The target is a PPOX class F420-dependent oxidoreductase, with this sequence: MESIPEAFRDLFERETFANFATLMPGGTPQVTPVWIDRDDEGHLLVNTARGRRKTKNVERDPKVGVCVMDPDDPYRYVSVRGEVVEVTEDGAVEHIDELARRYMDVEEYPNHGEEAGPRVIVRIRPDRVVTSGE

Our starting minibinder reads: GLENMTPEEQLAKLKEAAEEIYETDKTGEDEEKGDEAMAIIFELAAIMYKTPEGRKNFNEVQAKYLL

Backbone model:
């Protein structure tokens, strides 16, 4: 497990543009935009819902990629190759509320109960971390 | 191009593309339509994230349809 360098940790603590790569049936990658977070152990966190394509993809094949770009400098980024180690509903509703506060400046996620499946946290172990910029 | 649209037109285009992704996730059909919609979403992300208002609009659509 590699760590995100201290100089780039801000990209996981503010509203940033994150790209999440997952593997489709047959092994072709799909890339989608996500909200990104980290836990205290250095895993990356993506909040999604069961029934979404990205969720189905990682439950079948846990190999993933994440690229988090500085929205003010697209040449400053962190690129991660990793593996999903957990998909859990535990704490997922509270977690999307925290992300909504960060990304939308609201007290809680406004779309609770409007998805086809329950909220989940996708917990990602970073296996390779590459940075660009300052 | 999308960058020449007004903010209101960009938001409408983003909603249309995001709704298409939401539908293709449910059916699993027509991956070309899904790919085209996702390309529009990424292009609009690059444009809209340049300003605070654009980011707010993108994040709202993302929260509803794309997470």
């Amino acid at each position: 497990m590699e760590s995100i360098p201290e100089a780039f940790r801000d990209l996981f603590e503010r509203e940033t543009f994150a790209n999440f790569a997952t593997l489709m049936p047959g092994g072709t990658p799909q890339v989608t935009p996500v909200w990104i977070d980290r836990d205290d152990e250095g895993h990356l966190l993506v909040n999604t819902a069961r029934g979404r394509r990205k969720t189905k993809n990682v439950e079948r094949d846990p190999k993933v990629g994440v690229c988090v770009m500085d929205p003010d400098d697209p040449y400053r980024y962190v690129s991660v190759r990793g593996e999903v180690v957990e998909v859990t509903e535990d704490g997922a509703v509270e977690h999307i509320d925290e992300l909504a506060r960060r990304y939308m400046d609201v007290e809680e996620y406004p779309n609770h109960g409007e998805e086809a499946g329950p909220r989940v946290i996708v917990r990602i172990r970073p296996d390779r971390v590459v940075t660009s910029g300052e | 191009g999308l960058e020449n649209m007004t903010p209101e037109e960009q938001l409408a285009k983003l909603k249309e593309a995001a709704e298409e992704i939401y539908e293709t996730d449910k059916t699993g059909e027509d991956e070309e339509k899904g790919d085209e919609a996702m390309a529009i979403i990424f292009e609009l992300a690059a444009i809209m994230y340049k300003t605070p208002e654009g980011r707010k609009n993108f994040n709202e659509v993302q929260a509803k349809y794309l997470l």

Every structure and binding outcome here is a computer prediction, and none has been measured.

We begin with Glu23Val in the binder's first helix, and predicted affinity is neither gained nor lost. Neither glutamate nor valine keeps up a contact with the target, which probably explains the indifference. The starting design remains the current lead.

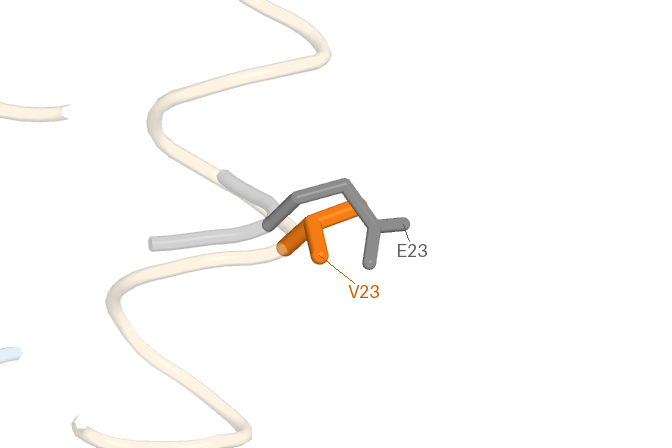
Glu23Val, with the old side chain gray and the new one orange; target residues, blue in close-ups, are too distant to appear here. Throughout, dashed lines are the polar contacts of just the one model drawn; a bond that most other predictions lack is treated as absent in the text.

With Lys26Val, the binder is predicted to bind more tightly. Lysine has no lasting partner at this first-helix position, whereas valine rests against target Ala116, plausibly a good match of small nonpolar groups. Binder Tyr22 also gains a hydrogen bond to that alanine's backbone, and binder Leu67 meets target Val34. This variant becomes the current lead.

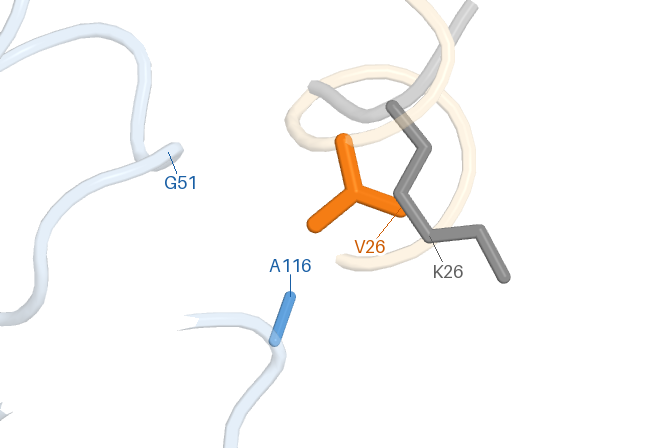
Lys26Val beside target Gly51 and Ala116.

The binder bearing Met38Thr is expected to stick less well than the current lead. Methionine reaches from the second helix to target Thr32 and Pro33, while threonine only grazes target Val31. It seems too short and polar to cover that patch, so methionine stays.

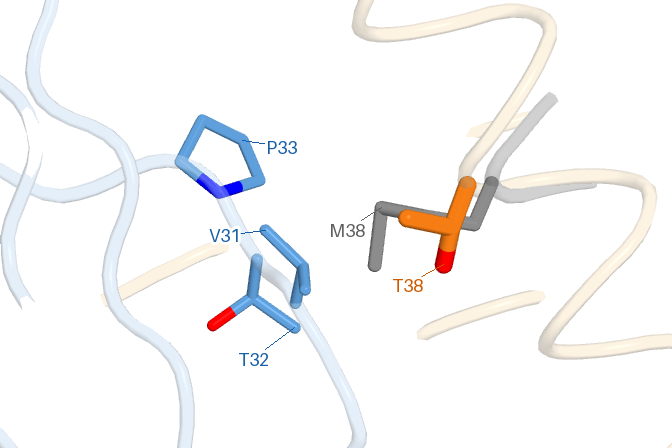
Met38Thr with target Val31, Thr32 and Pro33.

What happens to predicted binding with Asp25Ser is that it goes down. This first-helix aspartate lies against target Arg52 and Arg53, forming a salt bridge with Arg52. Serine still hydrogen bonds to the backbone of Arg53, but offers the arginines no negative charge, the likely reason for the loss.

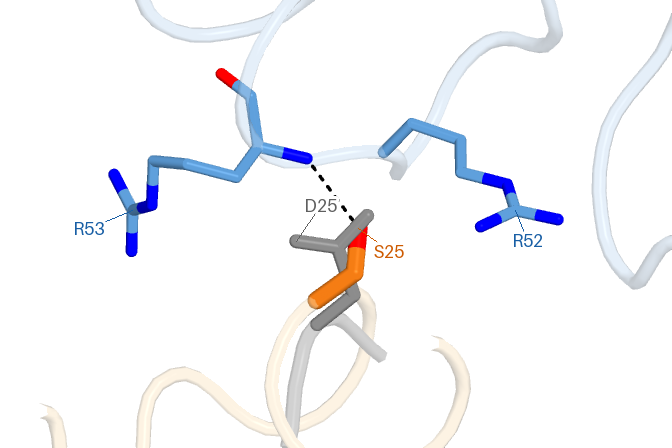
Asp25Ser near target Arg52 and Arg53.

As a result of Leu67Tyr, a great deal of predicted affinity is lost. The binder's terminal leucine nestles against target Val34 and Trp35, and its backbone hydrogen bonds to target Thr48. Tyrosine trades these for packing against target Arg119 and a backbone bond to target Arg52, suggesting that the larger, more polar ring cannot settle where leucine does.

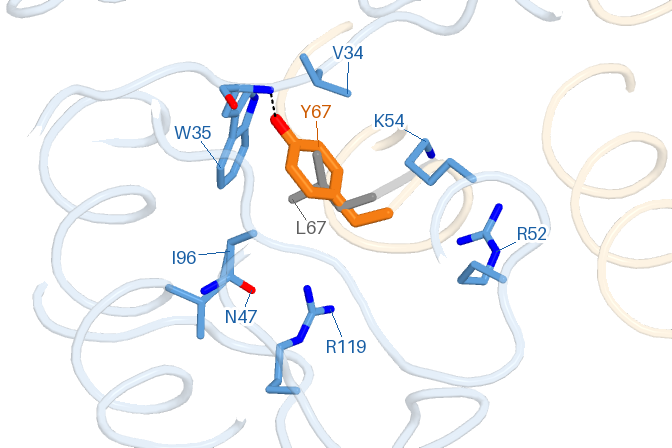
Leu67Tyr among target residues including Val34, Trp35, Arg52 and Arg119.

With Phe42Ile+Leu66Val, the modelled binder holds less tightly. In the second helix, Phe42 spans target Phe17, Val31, Thr32 and Pro33, of which isoleucine retains only Val31. In the third, Val66 keeps the backbone bond to target Lys54 and adds contact with Pro33. Losing the broad aromatic face is the likelier cause, although this step cannot separate the replacements.

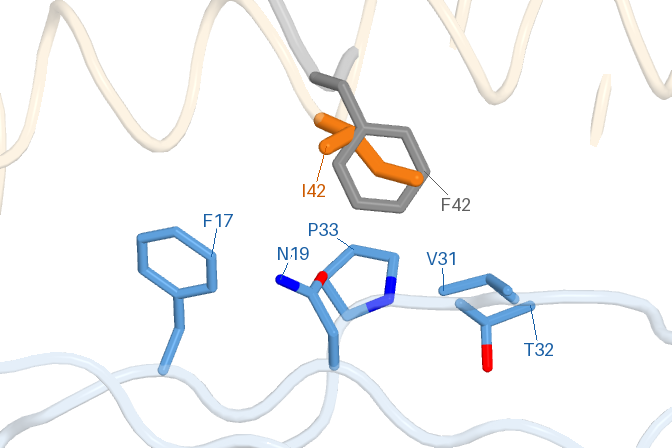
Phe42Ile with target Phe17, Asn19, Val31, Thr32 and Pro33.

The binder bearing Lys64Gln is predicted to stick worse than the current lead. Both side chains lean from the third helix onto target Asn111, so the local contacts do not explain it. Binder Leu67 does lose touch with target Val34, which may contribute.

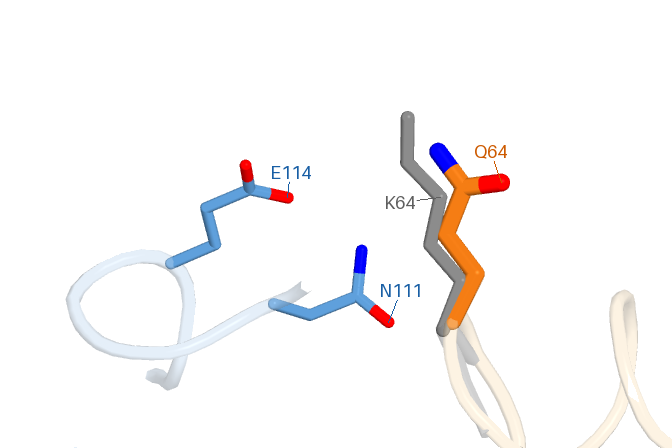
Lys64Gln beside target Asn111 and Glu114.

With Tyr65Pro, computed binding goes down sharply. The backbone hydrogen bond to target Arg52 survives, but contacts shift elsewhere: binder Phe42 leaves target Phe17, while binder Tyr22 and Tyr49 find additional partners. Proline lacks the amide hydrogen that a helix relies on, so it may distort the end of the third helix and alter how the binder sits.

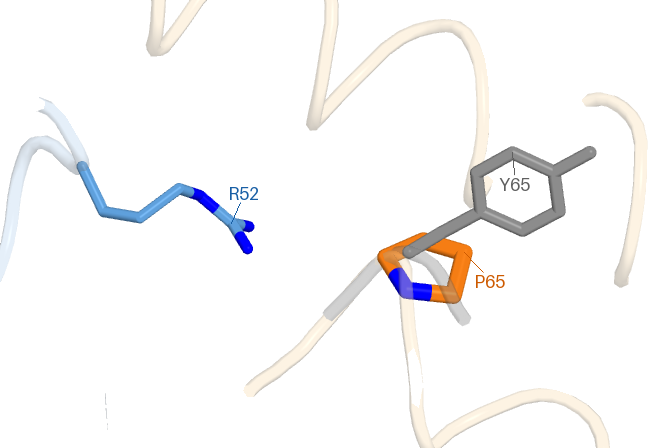
Tyr65Pro next to target Arg52.

As a result of Ile21Trp+Tyr65Gln, predicted affinity is about unchanged. Ile21, in the first helix, only brushes target Arg52, while tryptophan reaches target Gln30 and Thr32. Binder Tyr22 loses its bond to target Ala116, so gains and losses may cancel. Gln65 preserves the backbone bond to Arg52, suggesting that the trouble with proline lies in its shape more than in the missing aromatic ring. Neither replacement is carried forward.

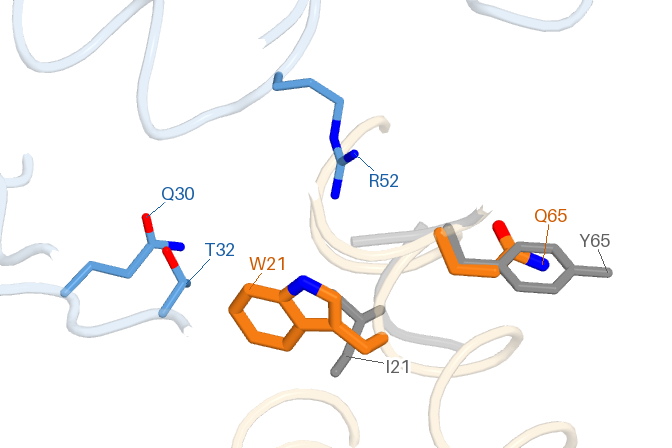
Ile21Trp+Tyr65Gln with target Gln30, Thr32 and Arg52.

With Gly28Gln, the binder is expected to bind less tightly. Glycine, in the loop after the first helix, hardly meets target Arg53, and glutamine adds a hydrogen bond to it. The contacts therefore do not account for the loss; perhaps the loop needs glycine's backbone freedom.

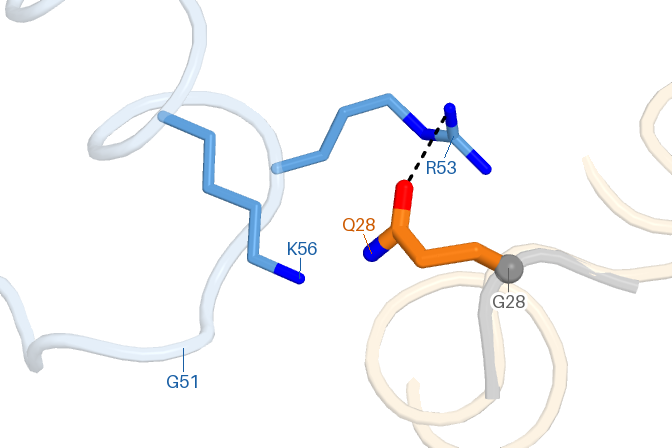
Gly28Gln near target Gly51, Arg53 and Lys56.

The binder bearing Phe42Met+Arg55Lys sticks worse than the current lead in the prediction. Methionine keeps target Phe17 and Pro33 but gives up Val31 and Thr32. In the third helix, Arg55 rests on target Pro71 and forms a salt bridge with target Asp72, whereas lysine turns to target Glu15. Either loss could matter, and both show that similar chemistry need not preserve contacts.

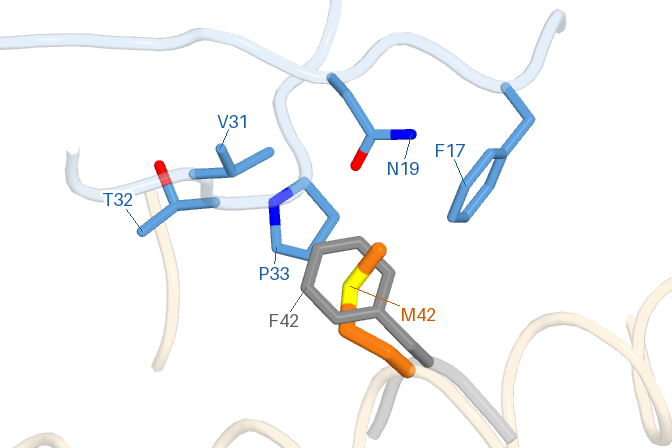
Phe42Met with target Phe17, Asn19, Val31, Thr32 and Pro33.

What happens with Ile21Met+Leu67Lys is that predicted binding falls steeply. Methionine, like isoleucine, merely skims target Arg52. Lysine loses the packing against target Val34 and Trp35 and the backbone bond to target Thr48, leaving only glancing contacts. Given the tyrosine result, position 67 is the main suspect, with a charged side chain poorly suited to that nonpolar spot.

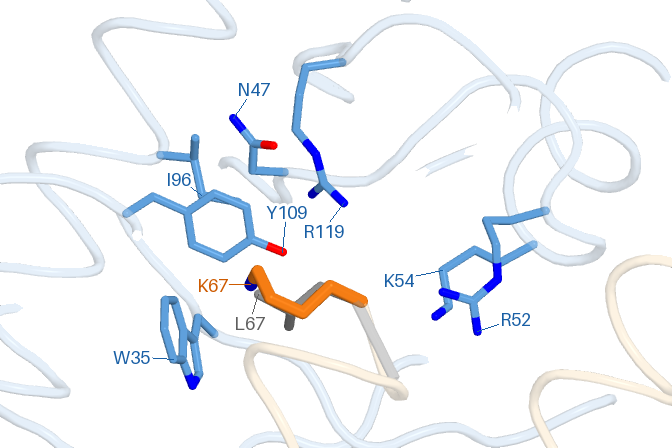
Leu67Lys among target residues including Trp35, Arg52, Lys54, Tyr109 and Arg119.

As a result of Tyr22His, computed affinity is lost. Tyrosine extends from the first helix to lie against target Arg52 and hydrogen bond to the backbone of target Ala116. Histidine holds neither, probably because it is shorter. Binder Asp25 and Leu67 also lose hydrogen bonds, so the tyrosine may help position other contacts.

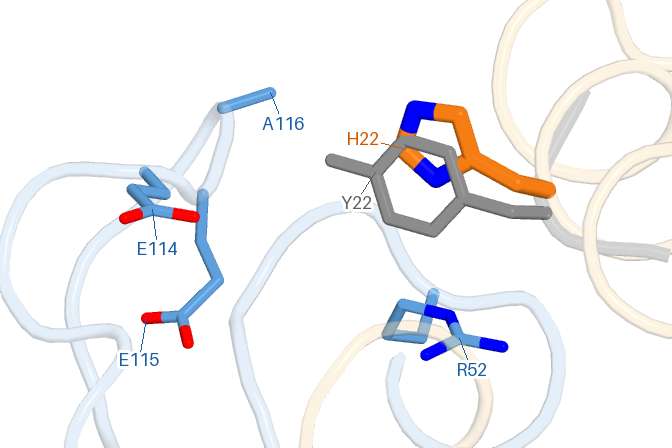
Tyr22His with target Arg52, Glu114, Glu115 and Ala116.

With Asn59Ile, the binder is predicted to grip the target more tightly. This third-helix asparagine hydrogen bonds to target Glu15 and to the backbone of target Tyr103. Isoleucine gives up those bonds, yet packs against both residues and against target Trp35, while binder Tyr49 gains a bond to the backbone of Glu15. Beside these aromatic rings, nonpolar packing seems worth more than asparagine's hydrogen bonds. Ile59 joins Val26 in the current lead.

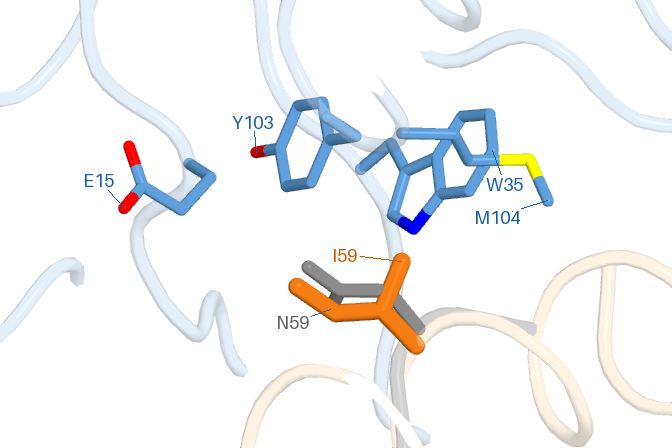
Asn59Ile beside target Glu15, Trp35, Tyr103 and Met104.

The binder bearing Asp25Lys is expected to stick worse than this new lead. The salt bridge disappears, and lysine makes only faint contact with target Gly51, Arg52 and Arg53. A positive charge is probably unwelcome beside the arginines, and together with serine, this argues for keeping the acid.

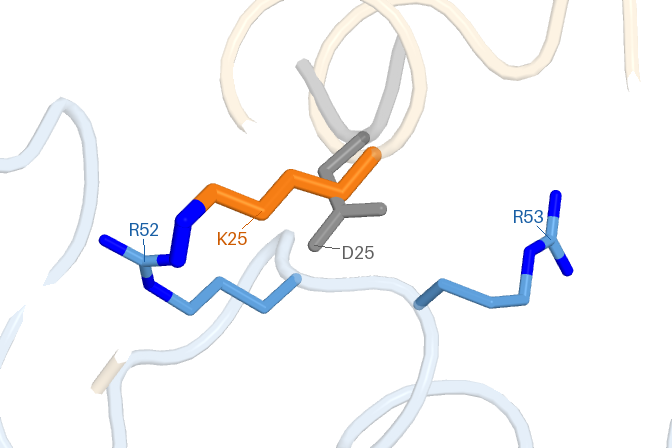
Asp25Lys near target Arg52 and Arg53.

With Ile59Trp, modelled binding goes down. Tryptophan still lies against target Glu15 and Tyr103 but misses target Trp35, and binder Tyr49 loses its bond to Glu15. Some contacts appear elsewhere without making up the difference. The site seems to prefer a compact nonpolar side chain, and isoleucine stays.

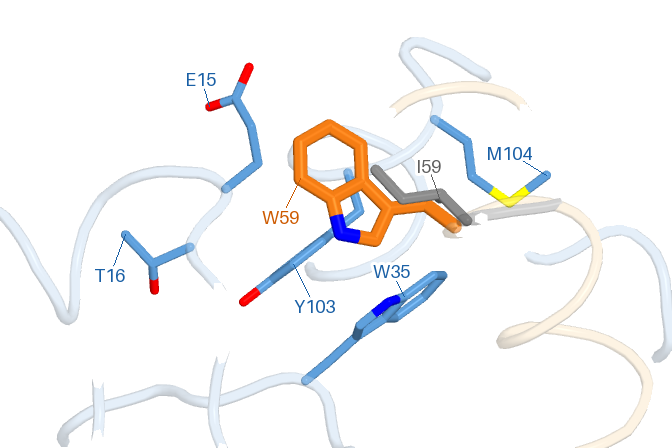
Ile59Trp with target Glu15, Thr16, Trp35, Tyr103 and Met104.

As a result of Glu60Gly, predicted affinity hardly moves. In the current lead, this third-helix glutamate only brushes target Met104, and glycine does the same. The side chain apparently adds little, and the replacement is not kept.

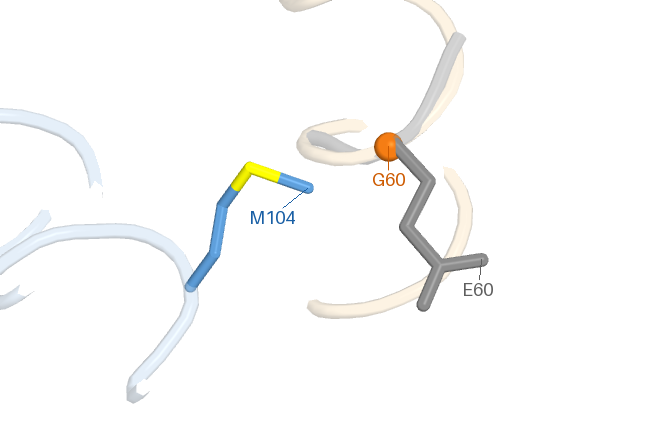
Glu60Gly next to target Met104.

With Ile21Ala+Glu53Gln, the binder is computed to bind more tightly. Neither position, in the first and third helices respectively, has a lasting target contact before or after. Binder Asp25 regains its bond to the backbone of target Arg53, and binder Leu67 returns to target Val34, while some packing against target Arg52 and Thr32 is lost. These mixed shifts give no clear explanation, and neither replacement can take the credit alone. Both are kept.

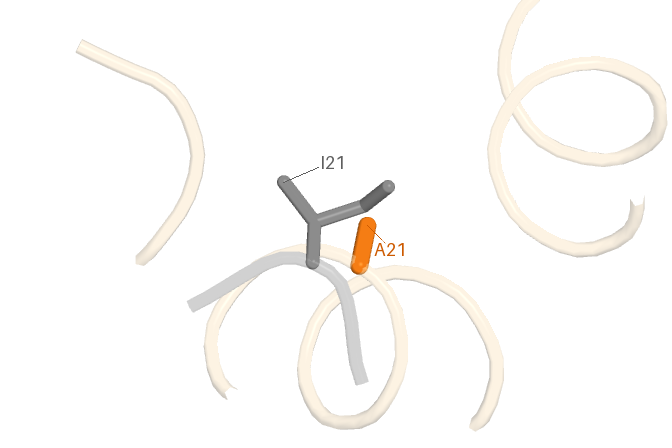
Ile21Ala, with no target residue near enough to be drawn.

The best design of the series therefore carries Ile21Ala+Lys26Val+Glu53Gln+Asn59Ile. It ranks far above the start in predicted binding, has a confidently modelled interface, and reads: GLENMTPEEQLAKLKEAAEEAYETDVTGEDEEKGDEAMAIIFELAAIMYKTPQGRKNFIEVQAKYLL

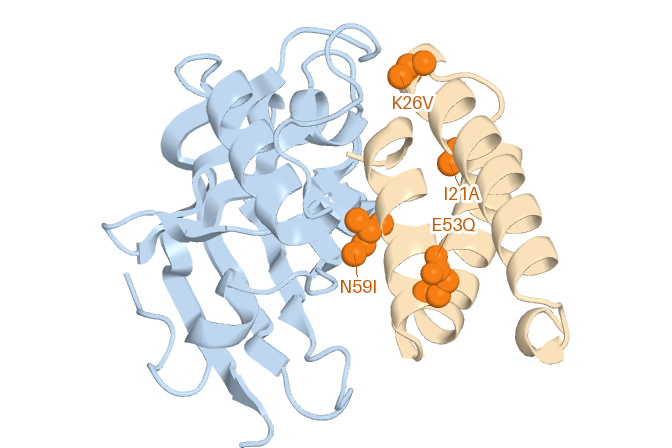
The whole final complex, with the target pale blue, the binder pale orange and the side chains that differ from the start as orange spheres.

So what does this target want from a binder? The predictions favor nonpolar side chains of well-matched size: Phe42 across target Phe17 and Val31 through Pro33, a long Met38 reaching Pro33, a compact Ile59 against target Trp35 and Tyr103, and Leu67 on target Val34 and Trp35. They also favor valine over lysine at binder position 26, although its contact with target Ala116 does not persist in the final model.

Around target Arg52 and Arg53, they favor an acidic Asp25 and an aromatic Tyr22 on the binder. They support retaining its Gly28 and Lys64 and, less certainly, Arg55 opposite target Asp72. Binder Ala21 and Gln53 are supported only as a pair.

As for what to avoid, the predictions argue against shortening the binder's side chains at 22 and 38, giving up the ring at 42, removing the acid at 25 or putting tryptophan at 59. The largest predicted losses come in variants that disturb the binder's tail, with proline at 65, or tyrosine or lysine in place of Leu67.